Editing a nanobody against an Acinetobacter ribonuclease regulator

The target was a regulator of ribonuclease activity B domain-containing protein from Acinetobacter, possibly just one domain of it: MQNEIDEASTLNTLNRMSNAGLDLTQPRLFDFQLWLPNQGAAIQISQEVFNMGFKASIYQDDEDRSWTCECSKVIIPSFENVIEIERKLHFLAQSYDGYSDGFGTMG

The starting binder was a 115-residue nanobody: QVQLVESGGALVQPGGSLRLSCAASGFTVSTKVMRWYRQAPGKEREWVAGMYNRGGTTSYEDSVKGRFTISRDDARNTVYLQMNSLKPEDTAVYYCNVNKLFPYWGQGTQVTVSS

The two are predicted to dock like this:
Amino acid sequence: MQNEIDEASTLNTLNRMSNAGLDLTQPRLFDFQLWLPNQGAAIQISQEVFNMGFKASIYQDDEDRSWTCECSKVIIPSFENVIEIERKLHFLAQSYDGYSDGFGTMG
Amino acid sequence: QVQLVESGGALVQPGGSLRLSCAASGFTVSTKVMRWYRQAPGKEREWVAGMYNRGGTTSYEDSVKGRFTISRDDARNTVYLQMNSLKPEDTAVYYCNVNKLFPYWGQGTQVTVSS
């Protein structure tokens, strides 16, 4: 299904990162945020993304009390690589009534 | 390009009502978690309400529960914040947000509640 991840939005976000001075041609530790409705969903997704090769951490959002799974992996963040990951994580999150909630890099 | 444009802010008397709009482009609002924040002068931006896709689940900051309602019009790709029983402490610039990580924000719309 093509309509769950907006490719133009992903490209826009990568362009913002490049304009902010990030070199996206090199391996980078990228973080992908997943919003989850409850702790059980976050725990289950963290185990699944770990098996997909991500470092995973979960926490409860202090503002709205929802749950987050932060999925981290070193990638070369080309549009193709990022969109492929976004689609996989979004598809997985839908099984738990969750959604993609942004991506970025710390370095 | 991803863009969020807030509108509907105005000067209103205490006890009044306003409906804010957030027109989104460059993505589909029904596939994302959509949030409203506000920022009063000299204060940190604070979360007000969120709409969590698919089931239409909503959540609200305690001081606005029962007075504010977030809603969505998918055909217009627009999110709303209906604000009733407004109080002077609701005075702020209201911002629409998409994505928690590397967020997008609109320009904000000013709500002023004053006699």
């Amino acid at each position: 299904m093509q309509n769950e991840i907006d490719e133009a939005s992903t490209l826009n976000t990568l362009n913002r990162m490049s304009n902010a001075g990030l070199d996206l041609t090199q391996p980078r530790l990228f973080d992908f945020q997943l919003w989850l409705p409850n702790q059980g969903a976050a725990i289950q997704i963290s185990q699944e993304v770990f098996n997909m090769g991500f470092k995973a951490s979960i926490y409860q959002d202090d503002e709205d009390r929802s749950w987050t799974c932060e999925c981290s992996k070193v990638i070369i963040p080309s549009f193709e690589n990022v969109i492929e990951i976004e689609r996989k994580l979004h598809f997985l999150a839908q099984s738990y009534d969750g959604y993609s909630d942004g991506f970025g890099t710390m370095g | 390009q991803v863009q969020l444009v807030e509108s509907g802010g105005a000067l209103v008397q205490p006890g009044g009502s306003l409906r804010l709009s957030c027109a989104a482009s460059g993505f589909t609002v029904s596939t994302k978690v959509m949030r409203w924040y506000r920022q009063a002068p000299g204060k940190e931006r604070e979360w007000v309400a969120g709409m969590y896709n698919r089931g239409g689940t909503t959540s609200y900051e305690d001081s606005v529960k029962g007075r504010f309602t977030i809603s969505r019009d998918d055909a217009r790709n627009t999110v709303y914040l209906q604000m009733n029983s407004l109080k002077p402490e609701d005075t702020a610039v209201y911002y629409c947000n998409v994505n928690k990580l590397f967020p997008y924000w609109g320009q904000g719309t000013q709500v002023t509640v004053s006699s």

Residues are numbered sequentially along each chain, not by an antibody scheme. All structures and binding changes here came from computer prediction, not from lab experiments.

The site on the target combined a helical patch (Ser9, Asn12, Thr13, Arg16, Met17), strands carrying Asp31, Gln33, Trp35, Asp61 and Tyr99 to Gly104, and acidic loop residues such as Glu63 and Asp64. The binder's CDR3 spanned the strands and the helical patch, while CDR1 and CDR2 met the target around Trp35, Tyr99 and Asp101. Each design was made from, and compared with, the parent sequence, meaning the best one up to that point.

Carrying V33I and F102N, the modelled complex appeared far less stable than that of the parent sequence. The binder's Val33, in CDR1, had rested on target Trp35, and its Phe102, in CDR3, on target Thr13, Arg16 and Met17. No reliable pose emerged. Swapping a broad nonpolar ring for a small amide plausibly cost packing, though the bulkier isoleucine may have contributed.

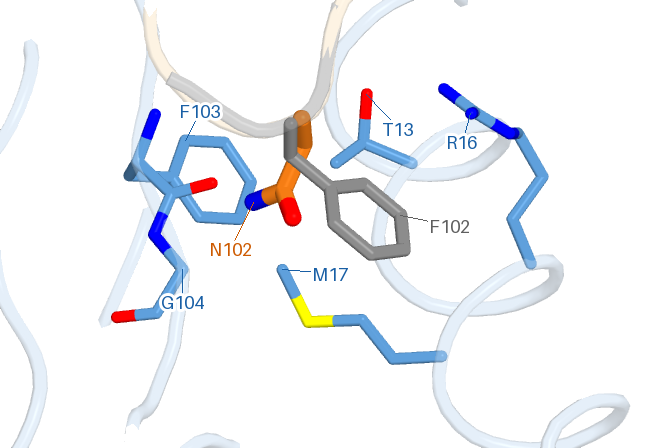
F102N laid onto the earlier pose near target Thr13, Arg16 and Met17, with the old side chain gray, the new one orange and target residues blue. Only one of the repeated predictions is pictured each time, with dashes for its possible hydrogen bonds; the text follows the consensus of the predictions, so the two can differ.

The design with S59H and F102E was predicted to bind much less tightly. The binder shifted to a different pose, in which its Glu102 held no consistent contact. In CDR2, Ser59 had grazed target Asp64, whereas His59 lay against target Glu63. A carboxylate is costly to bury, which may explain why even the target's positive Arg16 did not hold it in place.

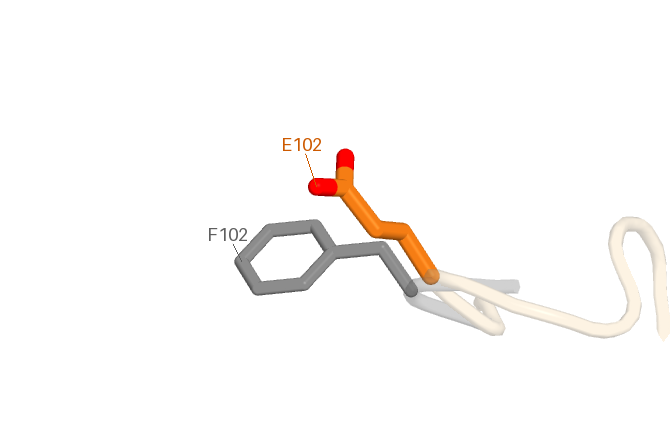
F102E with the old binder laid onto the new pose, and no target residue close enough to draw.

For F27T with N53H, the prediction was a loss of affinity. In CDR1, the binder's Phe27 had only brushed target Asp6 and Ser9, and Thr27 made a hydrogen bond to Asp6. In CDR2, Asn53 had leaned on target Tyr99, but His53 hardly reached it. The new bond may not have made up for that packing, or for any support Phe27 gave its own loop.

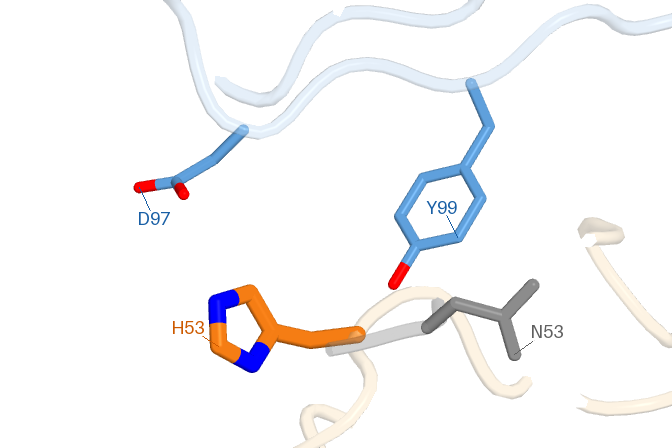
N53H beside target Asp97 and Tyr99.

After N99G and F102N, the binder was expected to bind far more loosely. Its Asn99, in CDR3, had sat against target Asp101 and Gly102, while glycine kept no stable contact, and Asn102 reached only target Thr13. Binder Lys100 also lost its backbone hydrogen bonds with target Asp101, and Val33 left target Trp35. Despite a new bond from binder Thr28 to target Asp6, a smaller, more flexible CDR3 seemed to fit poorly.

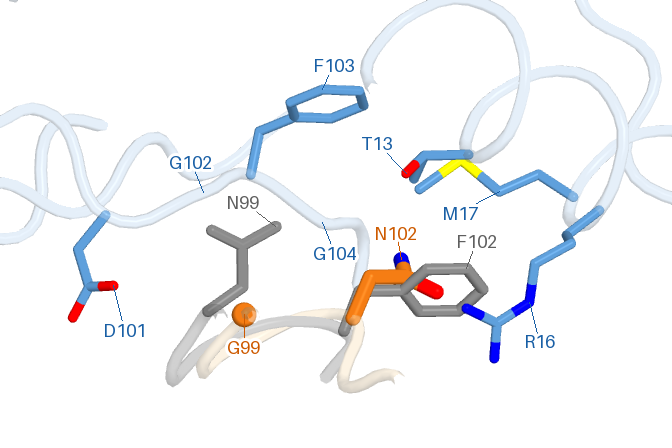
N99G and F102N with target Thr13, Arg16, Met17 and Asp101 to Gly104.

Introducing N53S and L101Y gave no real shift in predicted binding. Binder Ser53 lay on target Tyr99, as asparagine had. In CDR3, Tyr101 kept leucine's contacts with target Asp31, Gln33 and Gly102 to Gly104, and the backbone pairing with target Asp101. It added a hydrogen bond to Asp31, but exposed bonds often gain little because water serves as well. Neither edit was kept.

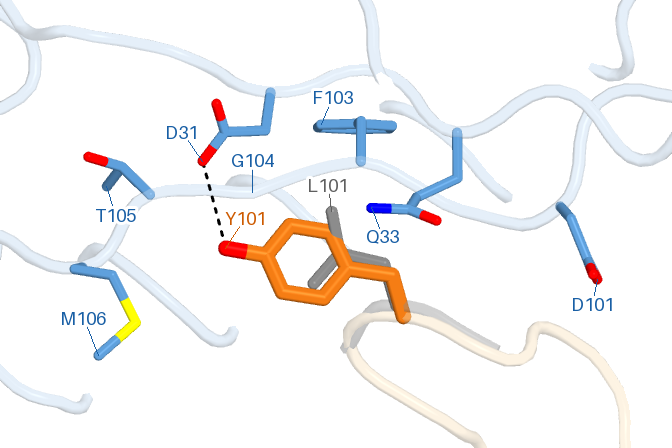
L101Y among target Asp31, Gln33, Asp101, Phe103 and Gly104.

With Y52V and L101A, the modelled complex appeared more stable, and this design became the parent sequence. In CDR2, Tyr52 had touched target Trp35 and hydrogen-bonded to target Asp64. Val52 instead nestled against target Trp35 and Tyr99, a reasonable home for a compact nonpolar group. Binder Ala101 gave up target Asp31 and Gly104 but kept the backbone pairing, while Lys100 lost its salt bridge to target Glu63. The valine's fit may have outweighed those losses, though the edits were not separated.

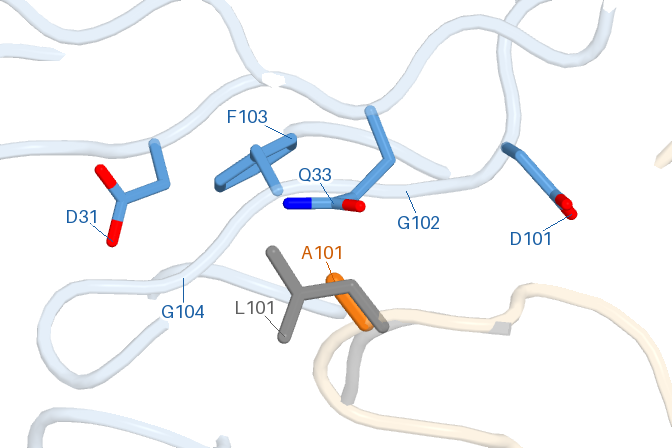
L101A among target Asp31, Gln33 and Asp101 to Gly104.

The F27L and F102V design was predicted to bind much less tightly than this new parent sequence. Binder Leu27 only skimmed target Ser9. Val102 touched target Thr13 but lost Met17 and Arg16, including a backbone hydrogen bond to the latter. Other hydrogen bonds rearranged around the binder's N-terminus and Lys32. Valine is nonpolar but short, suggesting that this patch required reach as well.

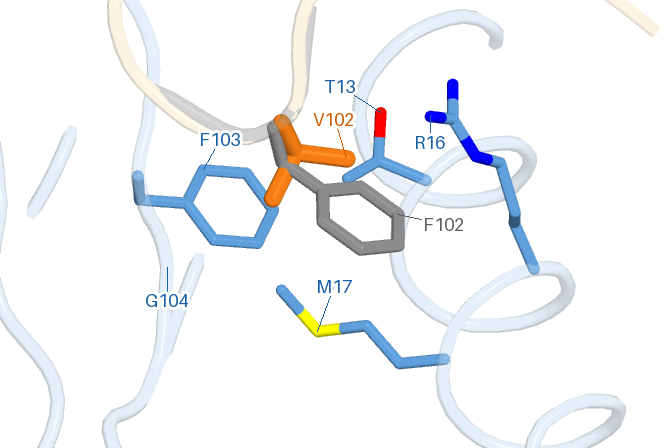
F102V facing target Thr13, Arg16 and Met17.

For V33P with V52I, the predicted outcome was a large loss of affinity. Binder Pro33 kept valine's contacts with target Trp35, Tyr99 and Asp101, while Ile52 held Trp35 but lost Tyr99. The binder's Lys32 also lost its hydrogen bond to the backbone of target Ser100. Proline may have strained CDR1, but these modest contact changes did not fully explain the drop.

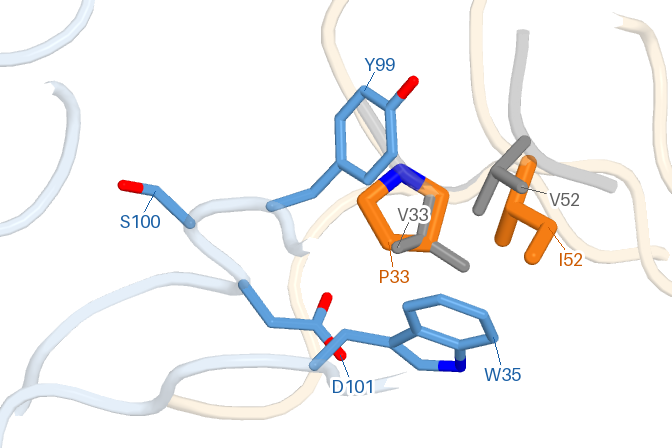
V33P and V52I around target Trp35, Tyr99, Ser100 and Asp101.

After N53H and R54G, the model suggested looser binding. Binder His53 kept the backbone hydrogen bond to target Tyr99 that asparagine made in this parent sequence, and added packing there. Its CDR2 neighbour Arg54 had formed a salt bridge with target Asp97 and a backbone bond to Tyr99, and glycine retained neither. Losing a positive charge beside an acidic loop was a plausible cause, although binder Val2 also lost a bond to target Asn12.

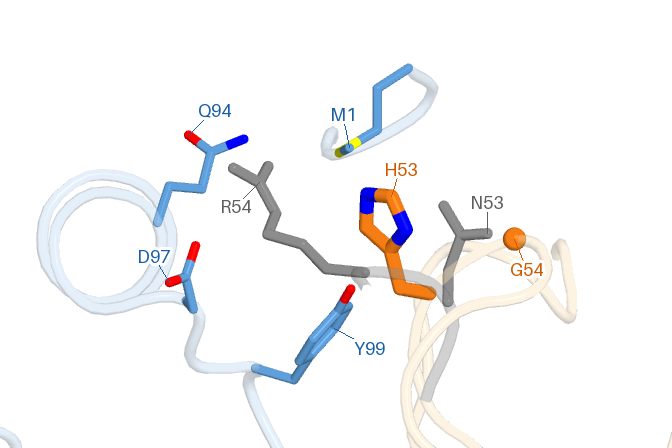
N53H and R54G near target Gln94, Asp97 and Tyr99.

Introducing P103L and Y104K brought a steep decline in predicted binding, with no dependable pose. At the end of CDR3, Pro103 had hydrogen-bonded through its backbone to target Arg16. Binder Tyr104 had bonded to target Asn12 and Thr13 and lain against Asn12 and Arg16. Lysine offered no ring and would bring a positive charge near that arginine, while leucine may have relaxed a turn held by proline.

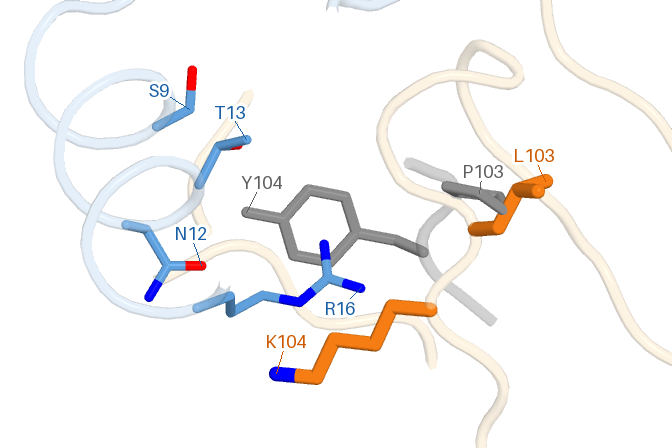
P103L and Y104K laid onto the earlier pose beside target Ser9, Asn12, Thr13 and Arg16.

Carrying R54M and K100V, the complex appeared far less stable in the model, which settled on no trustworthy arrangement. Binder Arg54 had paired with target Asp97. Binder Lys100 had paired with target Asp61, rested on target Tyr59 and bonded through its backbone to target Asp101. Neither replacement could form a salt bridge, which probably mattered on so acidic a surface.

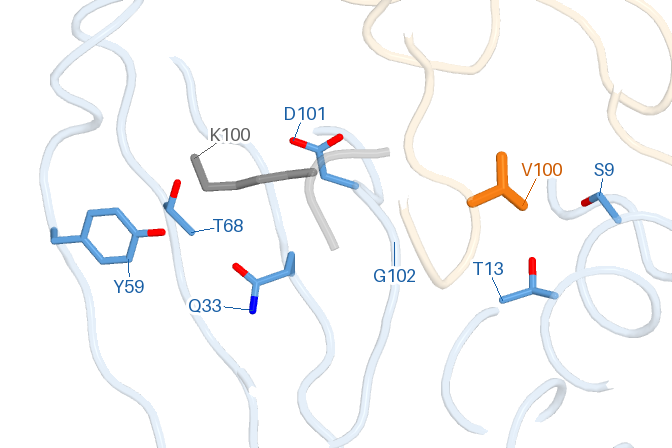
K100V laid onto the earlier pose near target Gln33, Tyr59, Asp101 and Gly102.

The design with T31N and A101L was predicted to bind more tightly, and it became the parent sequence. Restoring leucine at binder position 101 recovered packing on target Asp31 and Gly104, and binder Lys100 regained its salt bridge to target Glu63. In CDR1, Asn31 grazed target Asn3 and Asp6 as well as Glu4 and Tyr99, which threonine had already brushed. The contacts pointed toward leucine's fuller coverage of the strands, though the asparagine may have helped.

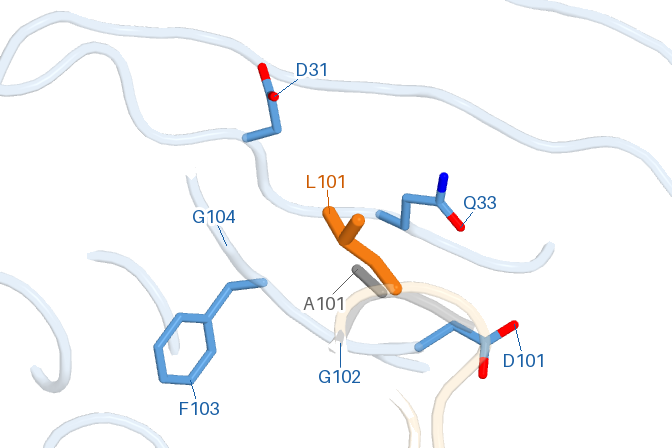
A101L among target Asp31, Gln33 and Asp101 to Gly104.

For F27S with R35K, the forecast was a large loss of affinity, and no credible pose was found. Both sat in the binder's CDR1, where Phe27 now lay against target Asp6 and Arg35 formed a salt bridge with target Asp101. Lysine kept the charge but lacked arginine's reach and forked hydrogen bonding, and serine removed a ring that may have braced the loop. Either could have been responsible.

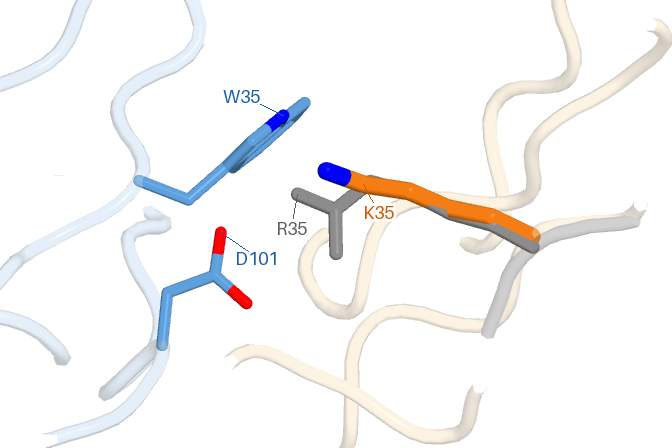
R35K laid onto the earlier pose near target Trp35 and Asp101.

After S30D and P103A, the binder was expected to bind more loosely. In CDR1, Asp30 just grazed target Tyr99, as serine had, and Ala103 kept the backbone bond to target Arg16. The losses fell on CDR3 neighbours: Lys100 parted from target Glu63, Leu101 from target Gly102, and Phe102 stopped packing on Arg16. Proline may have been positioning them, although added negative charge near an acidic target could also have hurt.

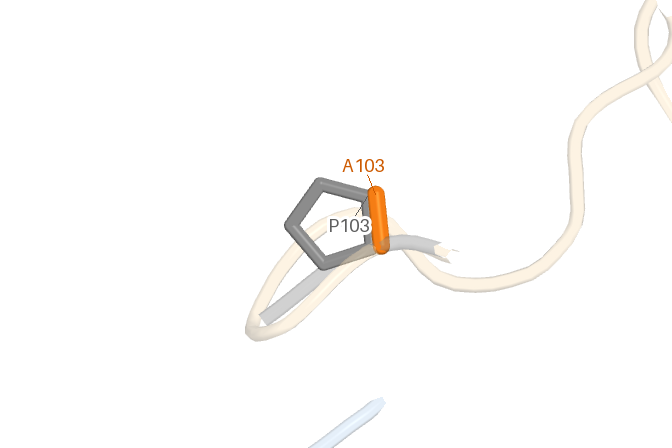
P103A, with no target residue close enough to draw.

Introducing V52Y and F102N produced a sharp decline in predicted binding. Binder Tyr52 recovered its bond to target Asp64 and stayed on target Trp35, but left Tyr99. Asn102 hydrogen-bonded to the backbone of target Phe103 and abandoned Thr13, Arg16 and Met17. Since the starting binder had accommodated Tyr52, the lost aromatic packing at 102 seemed the likelier main cause.

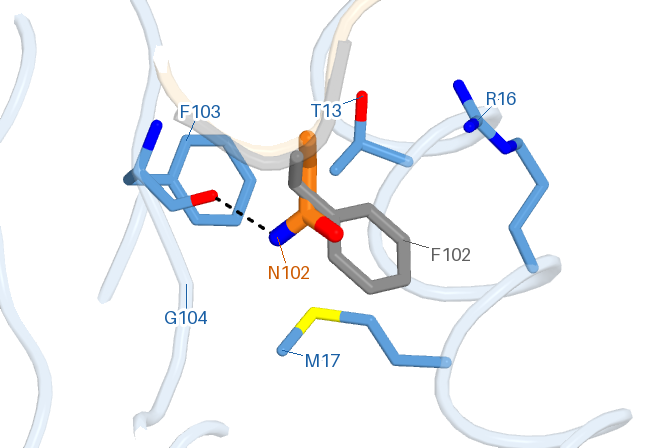
F102N with target Thr13, Arg16, Met17, Phe103 and Gly104.

With N99V and F102L, the modelled complex appeared far less stable and had no well-defined pose. Binder Asn99 had packed on target Asp101 and Gly102 and hydrogen-bonded to the Gly102 backbone, which valine's side chain cannot do. Leucine at binder position 102 remained hydrophobic but lacked the flat face that had covered target Thr13, Arg16 and Met17. The two effects could not be told apart.

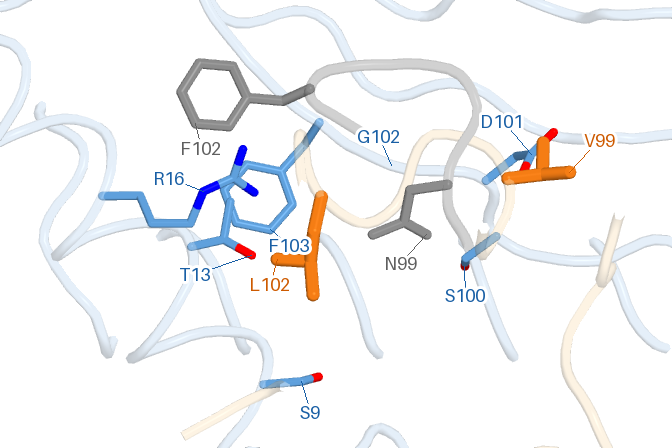
N99V and F102L laid onto the earlier pose near target Thr13, Arg16, Asp101 and Gly102.

The V52F and L101V design was predicted to bind less tightly. Binder Phe52 touched target Trp35 and Asp64 but not Tyr99, and binder Val33 and Asn53 lost their packing and backbone bond, respectively, with that tyrosine, though Asn53 now leaned on it. Val101 kept the backbone pairing but packed only on target Gln33 and Phe103. A ring too large at 52 and a side chain too short at 101 may both have contributed.

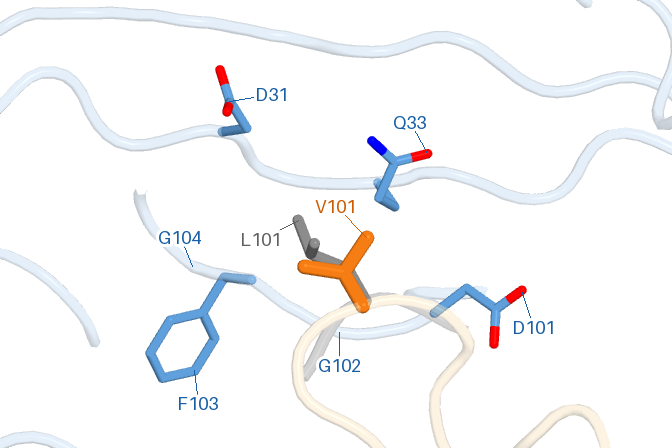
L101V among target Asp31, Gln33 and Asp101 to Gly104.

The best design overall differed from the start only by T31N and Y52V. It had a confidently modelled interface and was predicted to bind far better than the starting nanobody: QVQLVESGGALVQPGGSLRLSCAASGFTVSNKVMRWYRQAPGKEREWVAGMVNRGGTTSYEDSVKGRFTISRDDARNTVYLQMNSLKPEDTAVYYCNVNKLFPYWGQGTQVTVSS

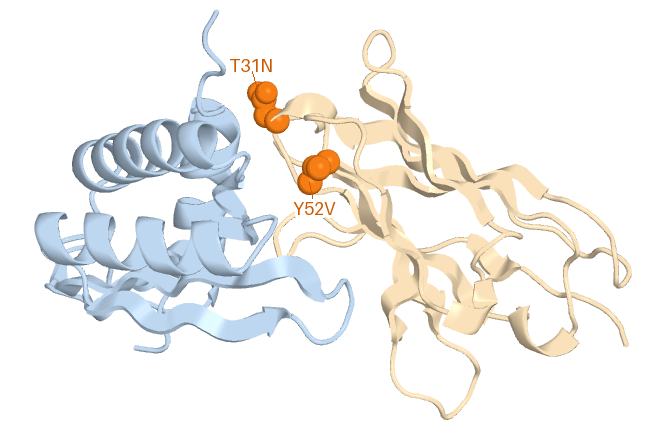
The final complex, with the target pale blue, the binder pale orange and the side chains that differ from the start as orange spheres.

Because edits came in pairs, the lessons for single positions were inferences. The predictions most consistently favored phenylalanine at binder position 102, covering target Thr13, Arg16 and Met17. Every design with a smaller, polar or acidic residue there fared far worse. Next to it, they favored Pro103 to shape the loop and Tyr104 to supply a ring and hydrogen bonds to the same helical patch.

Along the strands, they favored a polar Asn99 in the binder, backbone bonds from Lys100 and Leu101 to target Asp101, and enough bulk at 101 to reach from target Asp31 to Gly104. Leucine did this, and tyrosine appeared tolerated. The target's acids suited long positive side chains, with binder Arg35 meeting Asp101, Arg54 meeting Asp97, and Lys100 meeting Asp61 and Glu63, while framework Tyr37 and Trp47 lay against the Glu63 loop. Around target Trp35 and Tyr99, compact valines at binder positions 33 and 52 did best.

The predictions argued against stripping those charges, crowding those valines, replacing binder Phe27, putting glycine in at 99 or proline at 33, and trading broad packing for an extra hydrogen bond.